Design review of a nanobody against a MoaD/ThiS family protein

An exposed loop leucine, with a glutamate on one side and a methionine close by on the other, marks this site on a MoaD/ThiS family protein from Actinomycetota. From there the surface runs across a hydrophobic strand to the C-terminal tail.

The target sequence is MKVVLRHPTREVEVDGLSTVSSVLKRLDILPDTVLVIRNGELLMSSEHLEPDDVIELRPVISGG

The starting nanobody sequence is EVQLVESGGGLVKPGGSLRLSCAASGFTFNVLAEAWFRQAPGKEREFVSKINRFGNTYYADSVKGRFTISRDNAKNSLYLQMNSLRAEDTAVYYCARFELRDDSGYEIWGQGTLVTVSS

Predicted structure:
């Protein structure tokens, strides 16, 4: 699947994984540091992914 | 800025019910989802339930069939109906809102409301 990251904008491929949490772990990304978005919807760490999904990771900016 | 205030927590016996409310105030950006999380003492905060901007709901496995998330857009409020409560549900419950701003995500959290289920 394709993972679109922000700050800076870049793309990586991640294959053989089926959950948001497994993808974040592969990328060494703490779940609390990003929002994971598919088709304009927020995904939680436990949610399942399909091999042809495209997900966007947006860094979390907290309270100013 | 958005502020979230939770209410409705308290002490309840196992098998009982509570309804949590979360009132939102302030300016709203592109809302992706509204959610409930909880944190028991000595544990990491965990996801409970979310409702997306289309009204679709999602639940953690541990609460499916017992908890119901709902939203009242006219009152700018989020709710969590908790039924069949167990001791394991004891935690501080937080409502959260997730917004998009430019290329970034924005998280807004309430201060929490305590739910105690005594066995």
């Amino acid at each position: 699947m394709k993972v679109v990251l922000r700050h800076p904008t870049r793309e990586v491929e991640v294959d053989g994984l089926s959950t948001v949490s497994s993808v974040l772990k592969r990328l060494d990304i703490l779940p609390d540091t990003v929002l994971v978005i598919r088709n304009g919807e927020l995904l939680m760490s436990s949610e399942h992914l399909e091999p042809d999904d495209v997900i966007e990771l947006r860094p979390v900016i907290s309270g100013g | 800025e958005v502020q979230l205030v939770e209410s409705g927590g308290g002490l309840v016996k196992p098998g009982g019910s509570l309804r949590l409310s979360c009132a939102a105030s302030g300016f709203t950006f592109n809302v992706l989802a509204e959610a409930w999380f909880r944190q028991a003492p000595g544990k990491e905060r965990e996801f409970v339930s979310k409702i997306n901007r289309f009204g679709n709901t999602y639940y953690a496995d541990s609460v499916k069939g017992r908890f119901t998330i709902s939203r009242d857009n006219a009152k700018n409020s989020l709710y969590l109906q908790m039924n069949s409560l167990r001791a394991e549900d004891t935690a501080v419950y937080y409502c959260a809102r997730f917004e998009l701003r430019d290329d970034s995500g924005y998280e807004i959290w309430g201060q929490g409301t305590l739910v105690t289920v005594s066995s």

Structures and binding changes alike come from computation, not from laboratory measurement. Numbering is sequential along each chain and follows no antibody scheme. At the start, the binder's CDR1 meets target Ile37 and Leu42, CDR2 faces the loop from Gly40 to Glu47, and CDR3 follows the tail from Arg58 to Ile61. Each trial mutates the parent, meaning the best binder so far.

Trial 1 is Asp102Gly + Glu107Ile, both in CDR3. Asp102 hydrogen-bonds through its backbone to target Arg58, and Glu107 rests on target Val60. In this binder, the pair greatly boosts predicted binding, and the variant becomes the parent. Gly102 keeps the backbone bond, Ile107 covers target Leu35 as well as Val60, and binder Asp103 gains a salt bridge to target Arg6. Replacing a carboxylate on a hydrophobic patch plausibly helps, though neither mutation is tested alone.

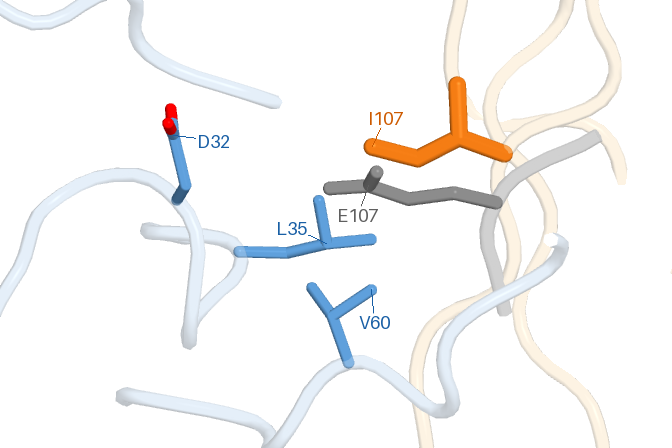
Glu107Ile, with the old side chain gray, the new one orange, and target Asp32, Leu35 and Val60 blue. Only one of the repeated predictions is pictured each time, with dashes for its possible hydrogen bonds; some don't hold up in repeat predictions, and the text doesn't count them.

Trial 2 is Ser104Leu + Gly105Ala. Ser104 touches target Ile61, while Gly105 pairs backbone to backbone with target Pro59 and Ile61. Set against the parent, the variant's computed binding is judged worse. Leu104 adds target His7 and Pro59, and Ala105 reaches target Leu35 with its pairing intact. However, binder Tyr58 loses a hydrogen bond to target Ser46 and the Arg6 salt bridge disappears, which may outweigh the added packing.

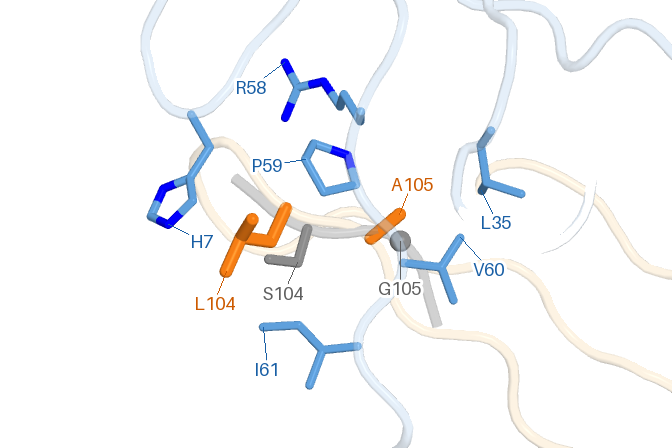
Ser104Leu + Gly105Ala among target His7, Leu35, Pro59 and Ile61.

Trial 3 is Asn52Ser + Gly105Asn. Asn52 in CDR2 lies against target Glu41 and hydrogen-bonds to it, and Gly105 pairs with the target's tail. The modelled effect on this binder is lower affinity. Ser52 keeps its bond, and Asn105 presses on target Leu35 and Arg58, but binder Leu100 leaves target Ile37 and Arg58. A side chain at 105 may displace its CDR3 neighbours.

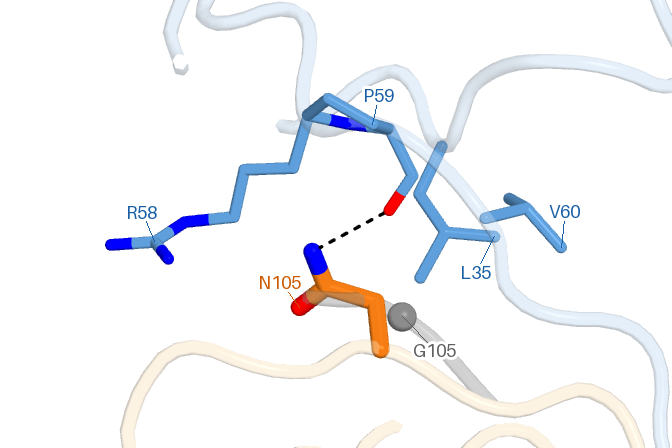
Gly105Asn beside target Leu35, Arg58, Pro59 and Val60.

Trial 4 is Ala33Phe + Ser104Met. Ala33 in CDR1 sits on target Leu42, and Ser104 on target Ile61. After these mutations, expected affinity is far lower. The binder cannot be placed reliably, so there are no new contacts to read. A phenyl ring may simply not fit where a methyl group meets Leu42.

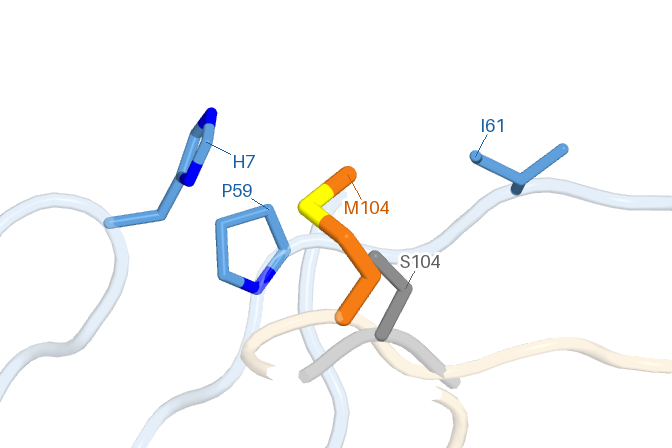
Ser104Met near target His7, Pro59 and Ile61.

Trial 5 is Ala33Arg + Gly102Lys, changing the alanine on target Leu42 and the glycine whose backbone bonds to target Arg58. In the modelled complex, the variant is predicted to bind far less favorably than the parent. Its position on the target is again uncertain. Crowding at 33 would fit this and the previous trial, though a lysine near Arg58 could also be repelled.

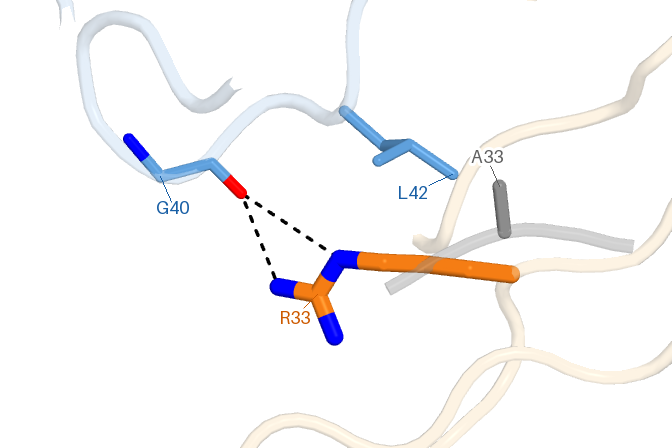
Ala33Arg next to target Gly40 and Leu42.

Trial 6 is Lys50Tyr + Arg53Pro + Tyr58Glu, all in CDR2. Lys50 forms a salt bridge with target Glu47, bonds to the Leu42 backbone and touches Met44. Arg53 bonds to the backbone of target Gly40, and Tyr58 engages target Met44, Ser46 and Glu47. Per the model, the combination probably lowers affinity sharply. No trustworthy arrangement emerges, but removing the lysine and adding an acid near Glu47 likely turns attraction into repulsion.

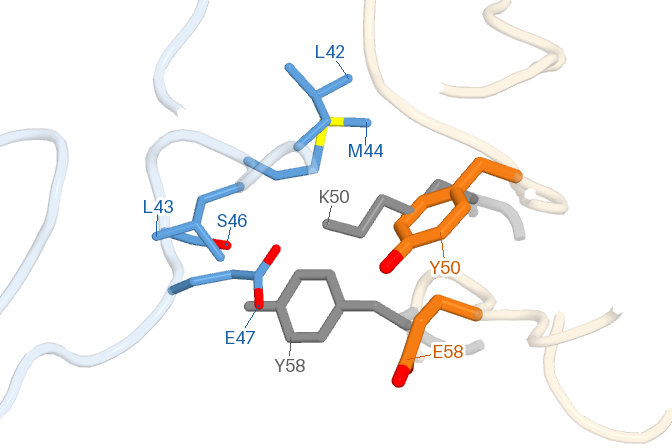
Lys50Tyr + Tyr58Glu facing target Leu42, Met44, Ser46 and Glu47.

Trial 7 is Thr28Ser + Asn52Gly + Ser104Leu. Thr28 in CDR1 has no lasting contact, Asn52 bonds to target Glu41, and Ser104 touches target Ile61. In this binder, the set boosts predicted binding, and all three mutations are carried forward. Ser28 stays out of the interface and Gly52 only grazes Glu41, while Leu104 spreads across target His7, Pro59 and Ile61. That wider packing may outweigh the loss of the Arg6 salt bridge and the bond to target Gly40. Since Leu104 also appears in trial 2, suspicion there shifts to Ala105.

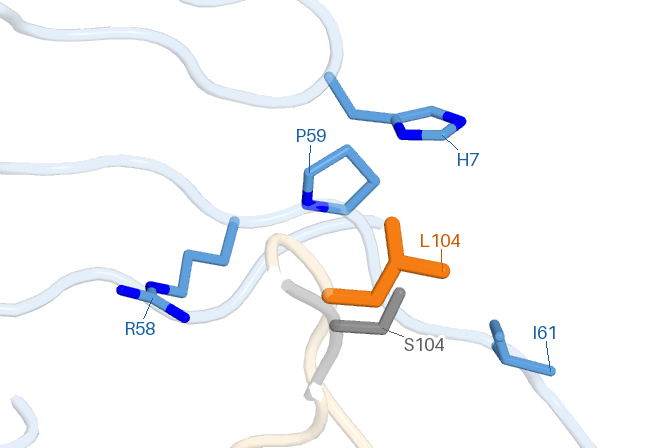
Ser104Leu with target His7, Arg58, Pro59 and Ile61.

Trial 8 is Gly52Asn + Gly105Ala. Gly52 hardly reaches target Glu41, and Gly105 pairs with target Pro59 and Ile61. Compared with the parent, computed binding is judged far worse. Asn52 regains its bond to Glu41 and Ala105 meets target Leu35 and Val60, while binder Tyr58 slips off target Glu47. The contacts do not explain so large a drop; alanine may strain a backbone shape that suits glycine.

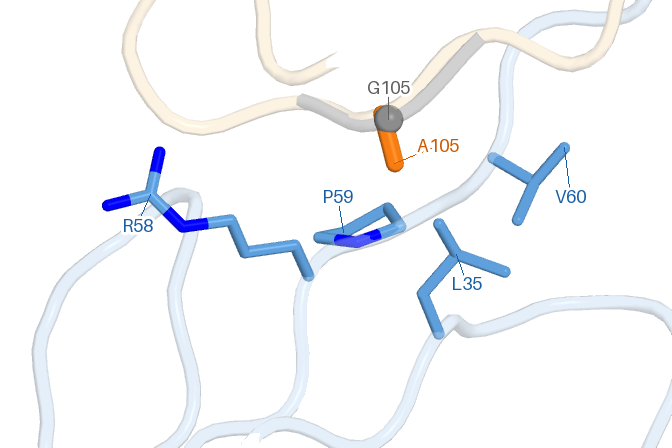
Gly105Ala beside target Leu35, Arg58, Pro59 and Val60.

Trial 9 is Leu32Ile + Tyr106Arg. Leu32 in CDR1 lies on target Ile37 and Leu42, and Tyr106 in CDR3 on target Ile61. The modelled effect is higher affinity, making this variant the parent. Ile32 keeps Ile37 and trades Leu42 for target Gly40, Arg106 still leans on Ile61, and binder Leu104 gains a backbone bond to target Arg58. The loops may seat better, but the credit cannot be divided between the mutations.

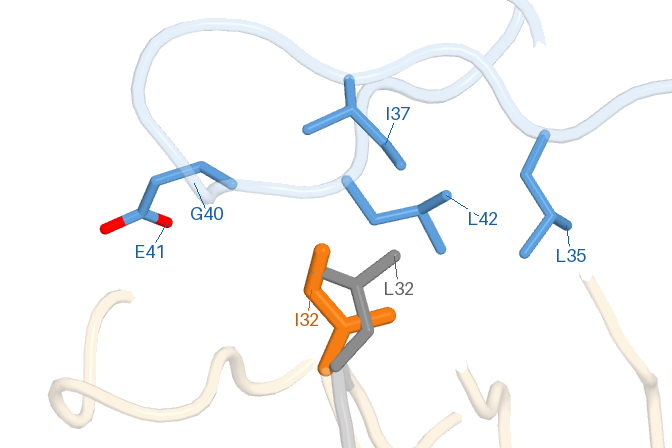
Leu32Ile among target Ile37, Gly40, Glu41 and Leu42.

Trial 10 is Phe98Gly + Ile107Leu, both in CDR3. Phe98 spans target Leu35 and Leu42, and Ile107 spans target Leu35 and Val60. After these mutations, expected affinity is far lower. Leu107 keeps the same partners, whereas Gly98 has no stable contact. The likeliest cause is the gap left over the target's leucines.

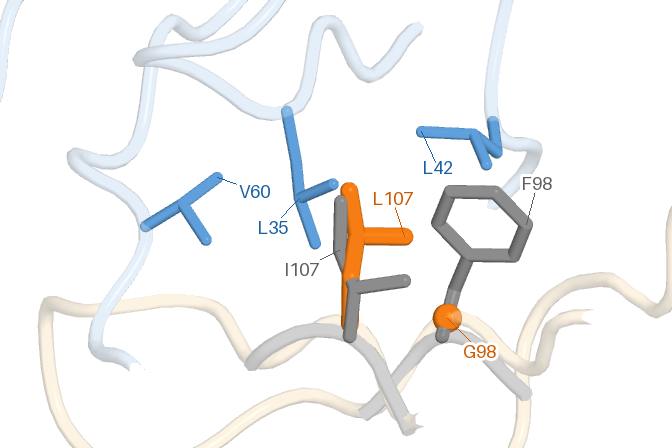
Phe98Gly + Ile107Leu over target Leu35, Leu42 and Val60.

Trial 11 is Phe98Met + Leu100Pro. Phe98 covers those same leucines, and Leu100 lies along target Arg58. In complex with the target, the variant is predicted to bind less favorably than the parent. Met98 retains Leu35 and Leu42, but Pro100 scarcely meets Arg58. Methionine may be a partial substitute for the ring, while proline gives up packing and could constrain the loop.

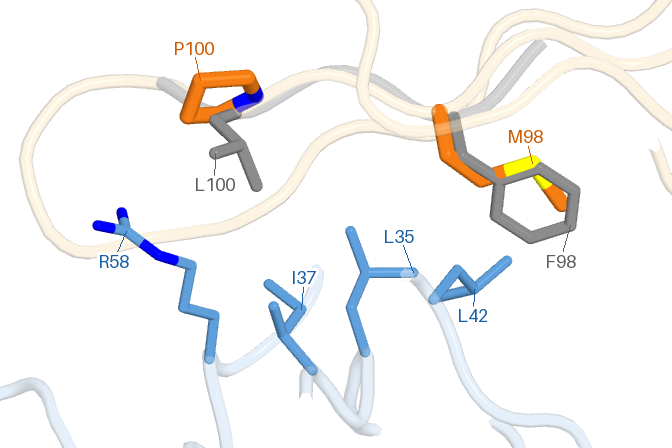
Phe98Met + Leu100Pro with target Leu35, Ile37, Leu42 and Arg58.

Trial 12 is Ile32Tyr + Gly105Gln. Ile32 touches target Ile37 and Gly40, and Gly105 pairs with the target's tail. Per the model, these mutations probably lower affinity steeply. No dependable complex is predicted. Both add bulk where the chains are already close, so either could be responsible.

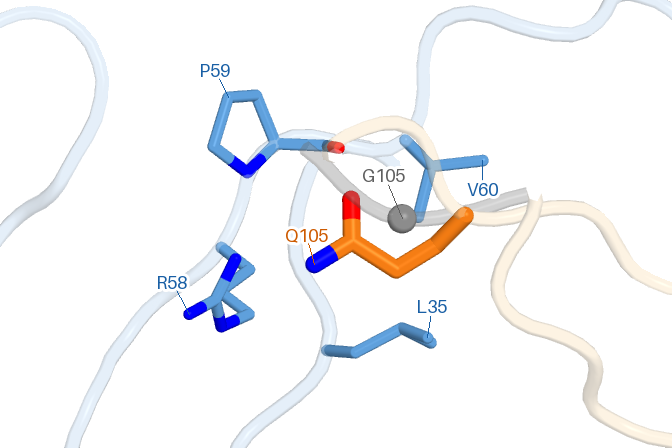
Gly105Gln near target Leu35, Arg58, Pro59 and Val60.

Trial 13 is Lys50Val + Tyr58Met + Asp103His. Lys50 bonds to target Leu42 and Glu47, Tyr58 bonds to target Ser46, and Asp103 merely brushes target Arg6, His7, Arg58 and Pro59. In this binder, the set greatly reduces predicted binding. Val50 and Met58 still touch target Met44, and His103 rests on Arg6, but the salt bridge and hydrogen bonds from 50 and 58 are gone. Hydrophobic contact alone seems insufficient on this loop.

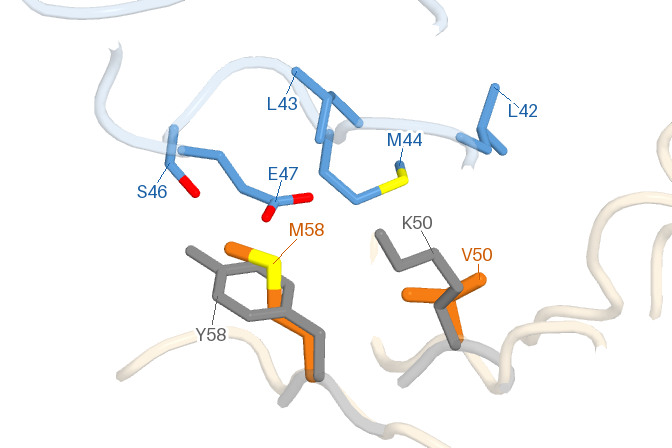
Lys50Val + Tyr58Met facing target Leu42, Met44, Ser46 and Glu47.

Trial 14 is Ile32Val + Phe54Asn. Ile32 meets target Ile37 and Gly40, and Phe54 in CDR2 leans on target Glu41. Computed binding is judged about equivalent to the parent's, and the parent stays. Val32 touches target Ile37, Glu41 and Leu42, while Asn54 makes no consistent contact. Either the ring contributes little or the valine compensates for its loss.

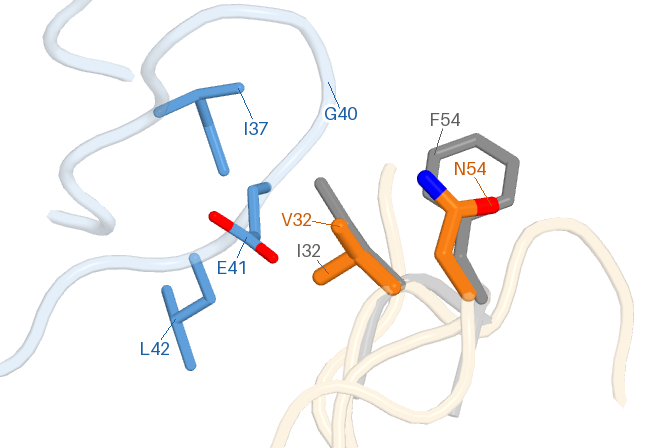
Ile32Val + Phe54Asn around target Ile37, Gly40, Glu41 and Leu42.

Trial 15 is Ile32Thr + Leu100Gln + Arg101Asp. Ile32 sits on target Ile37 and Gly40, and Leu100 on target Arg58, which binder Arg101 only skims. The modelled effect is lower affinity. Thr32 keeps only Ile37, Gln100 adds a hydrogen bond to Arg58, Asp101 grazes target Ile61, and binder Leu104 loses its backbone bond to Arg58. The new polar contact apparently does not repay these losses.

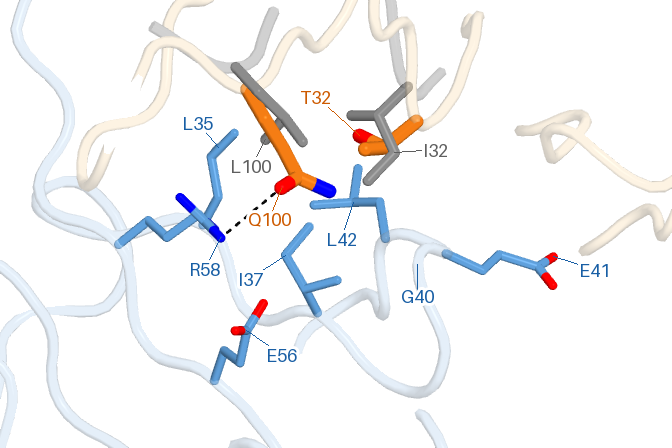
Ile32Thr + Leu100Gln with target Ile37, Gly40, Leu42 and Arg58.

Trial 16 is Tyr58Trp + Leu104Ile. Tyr58 engages target Met44, Ser46 and Glu47, while Leu104 covers target His7, Pro59 and Ile61 and bonds to Arg58. After these mutations, expected affinity is lower. Trp58 retains only Glu47, Ile104 loses Pro59 and the backbone bond, and binder Arg106 leaves Ile61. Both swaps look conservative, so exact shape or the tyrosine hydroxyl may matter.

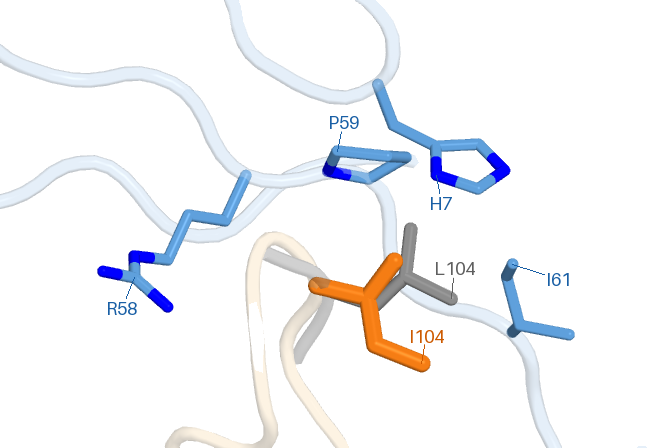
Leu104Ile beside target His7, Arg58, Pro59 and Ile61.

Trial 17 is Ala33Leu + Leu104Tyr + Gly105Gln. Ala33 touches target Leu42, while Leu104 and Gly105 hold the target's tail at Pro59 and Ile61. From the computed complex, the variant is expected to bind far less favorably than the parent. Leu33 still meets Leu42 and Gln105 bonds to the tail, but the backbone-to-backbone pairing is lost, Tyr104 finds no stable partner, and binder Ile107 leaves target Leu35. The added bulk probably pushes CDR3 out of register.

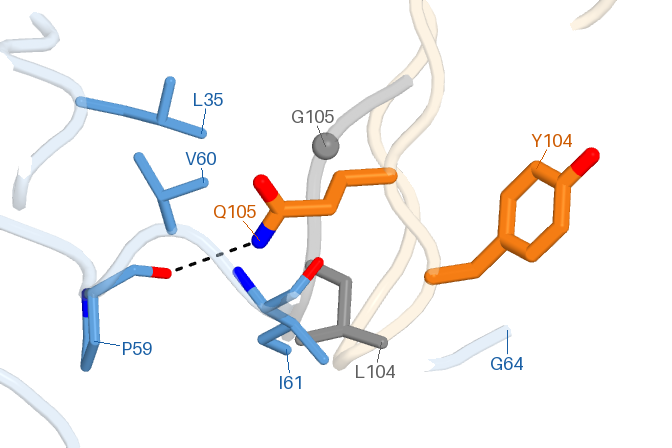
Leu104Tyr + Gly105Gln near target Leu35, Pro59, Val60 and Ile61, with the old binder laid onto the new pose.

The best design is the variant from trial 9, which is predicted to bind far better than the start. It carries Thr28Ser + Leu32Ile + Asn52Gly + Asp102Gly + Ser104Leu + Tyr106Arg + Glu107Ile.

Its sequence is EVQLVESGGGLVKPGGSLRLSCAASGFSFNVIAEAWFRQAPGKEREFVSKIGRFGNTYYADSVKGRFTISRDNAKNSLYLQMNSLRAEDTAVYYCARFELRGDLGRIIWGQGTLVTVSS

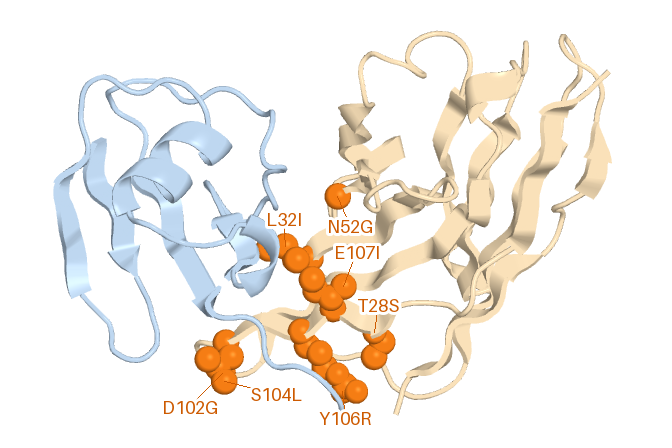
The whole final complex, with the target pale blue, the binder pale orange, and side chains that differ from the start as orange spheres.

The predictions favor a binder that pairs its CDR3 backbone with the target's tail and covers the nearby hydrophobic surface, though every positional preference is inferred from combined mutations. Glycine is favored at binder position 105, since every variant with alanine, asparagine or glutamine there fares worse, even when it gains contacts. Around it, the predictions favor Phe98 over target Leu35 and Leu42, Leu100 along target Arg58, Leu104 against target His7, Pro59 and Ile61, and Ile107 on target Leu35 and Val60.

On the target loop from Gly40 to Glu47, they favor polar partners: binder Lys50 for target Glu47 and the Leu42 backbone, and binder Tyr58 for target Ser46, with both joining framework Phe37 and Phe47 around target Met44. In CDR1 they favor a compact hydrophobic residue at 32, isoleucine or perhaps valine, and a small alanine at 33. Binder positions 28, 52, 54 and 106 appear more forgiving. The changes to avoid are bulk at 33, any side chain at 105, an emptied position 98, and loss of the charge and hydrogen bonds supplied by Lys50 and Tyr58.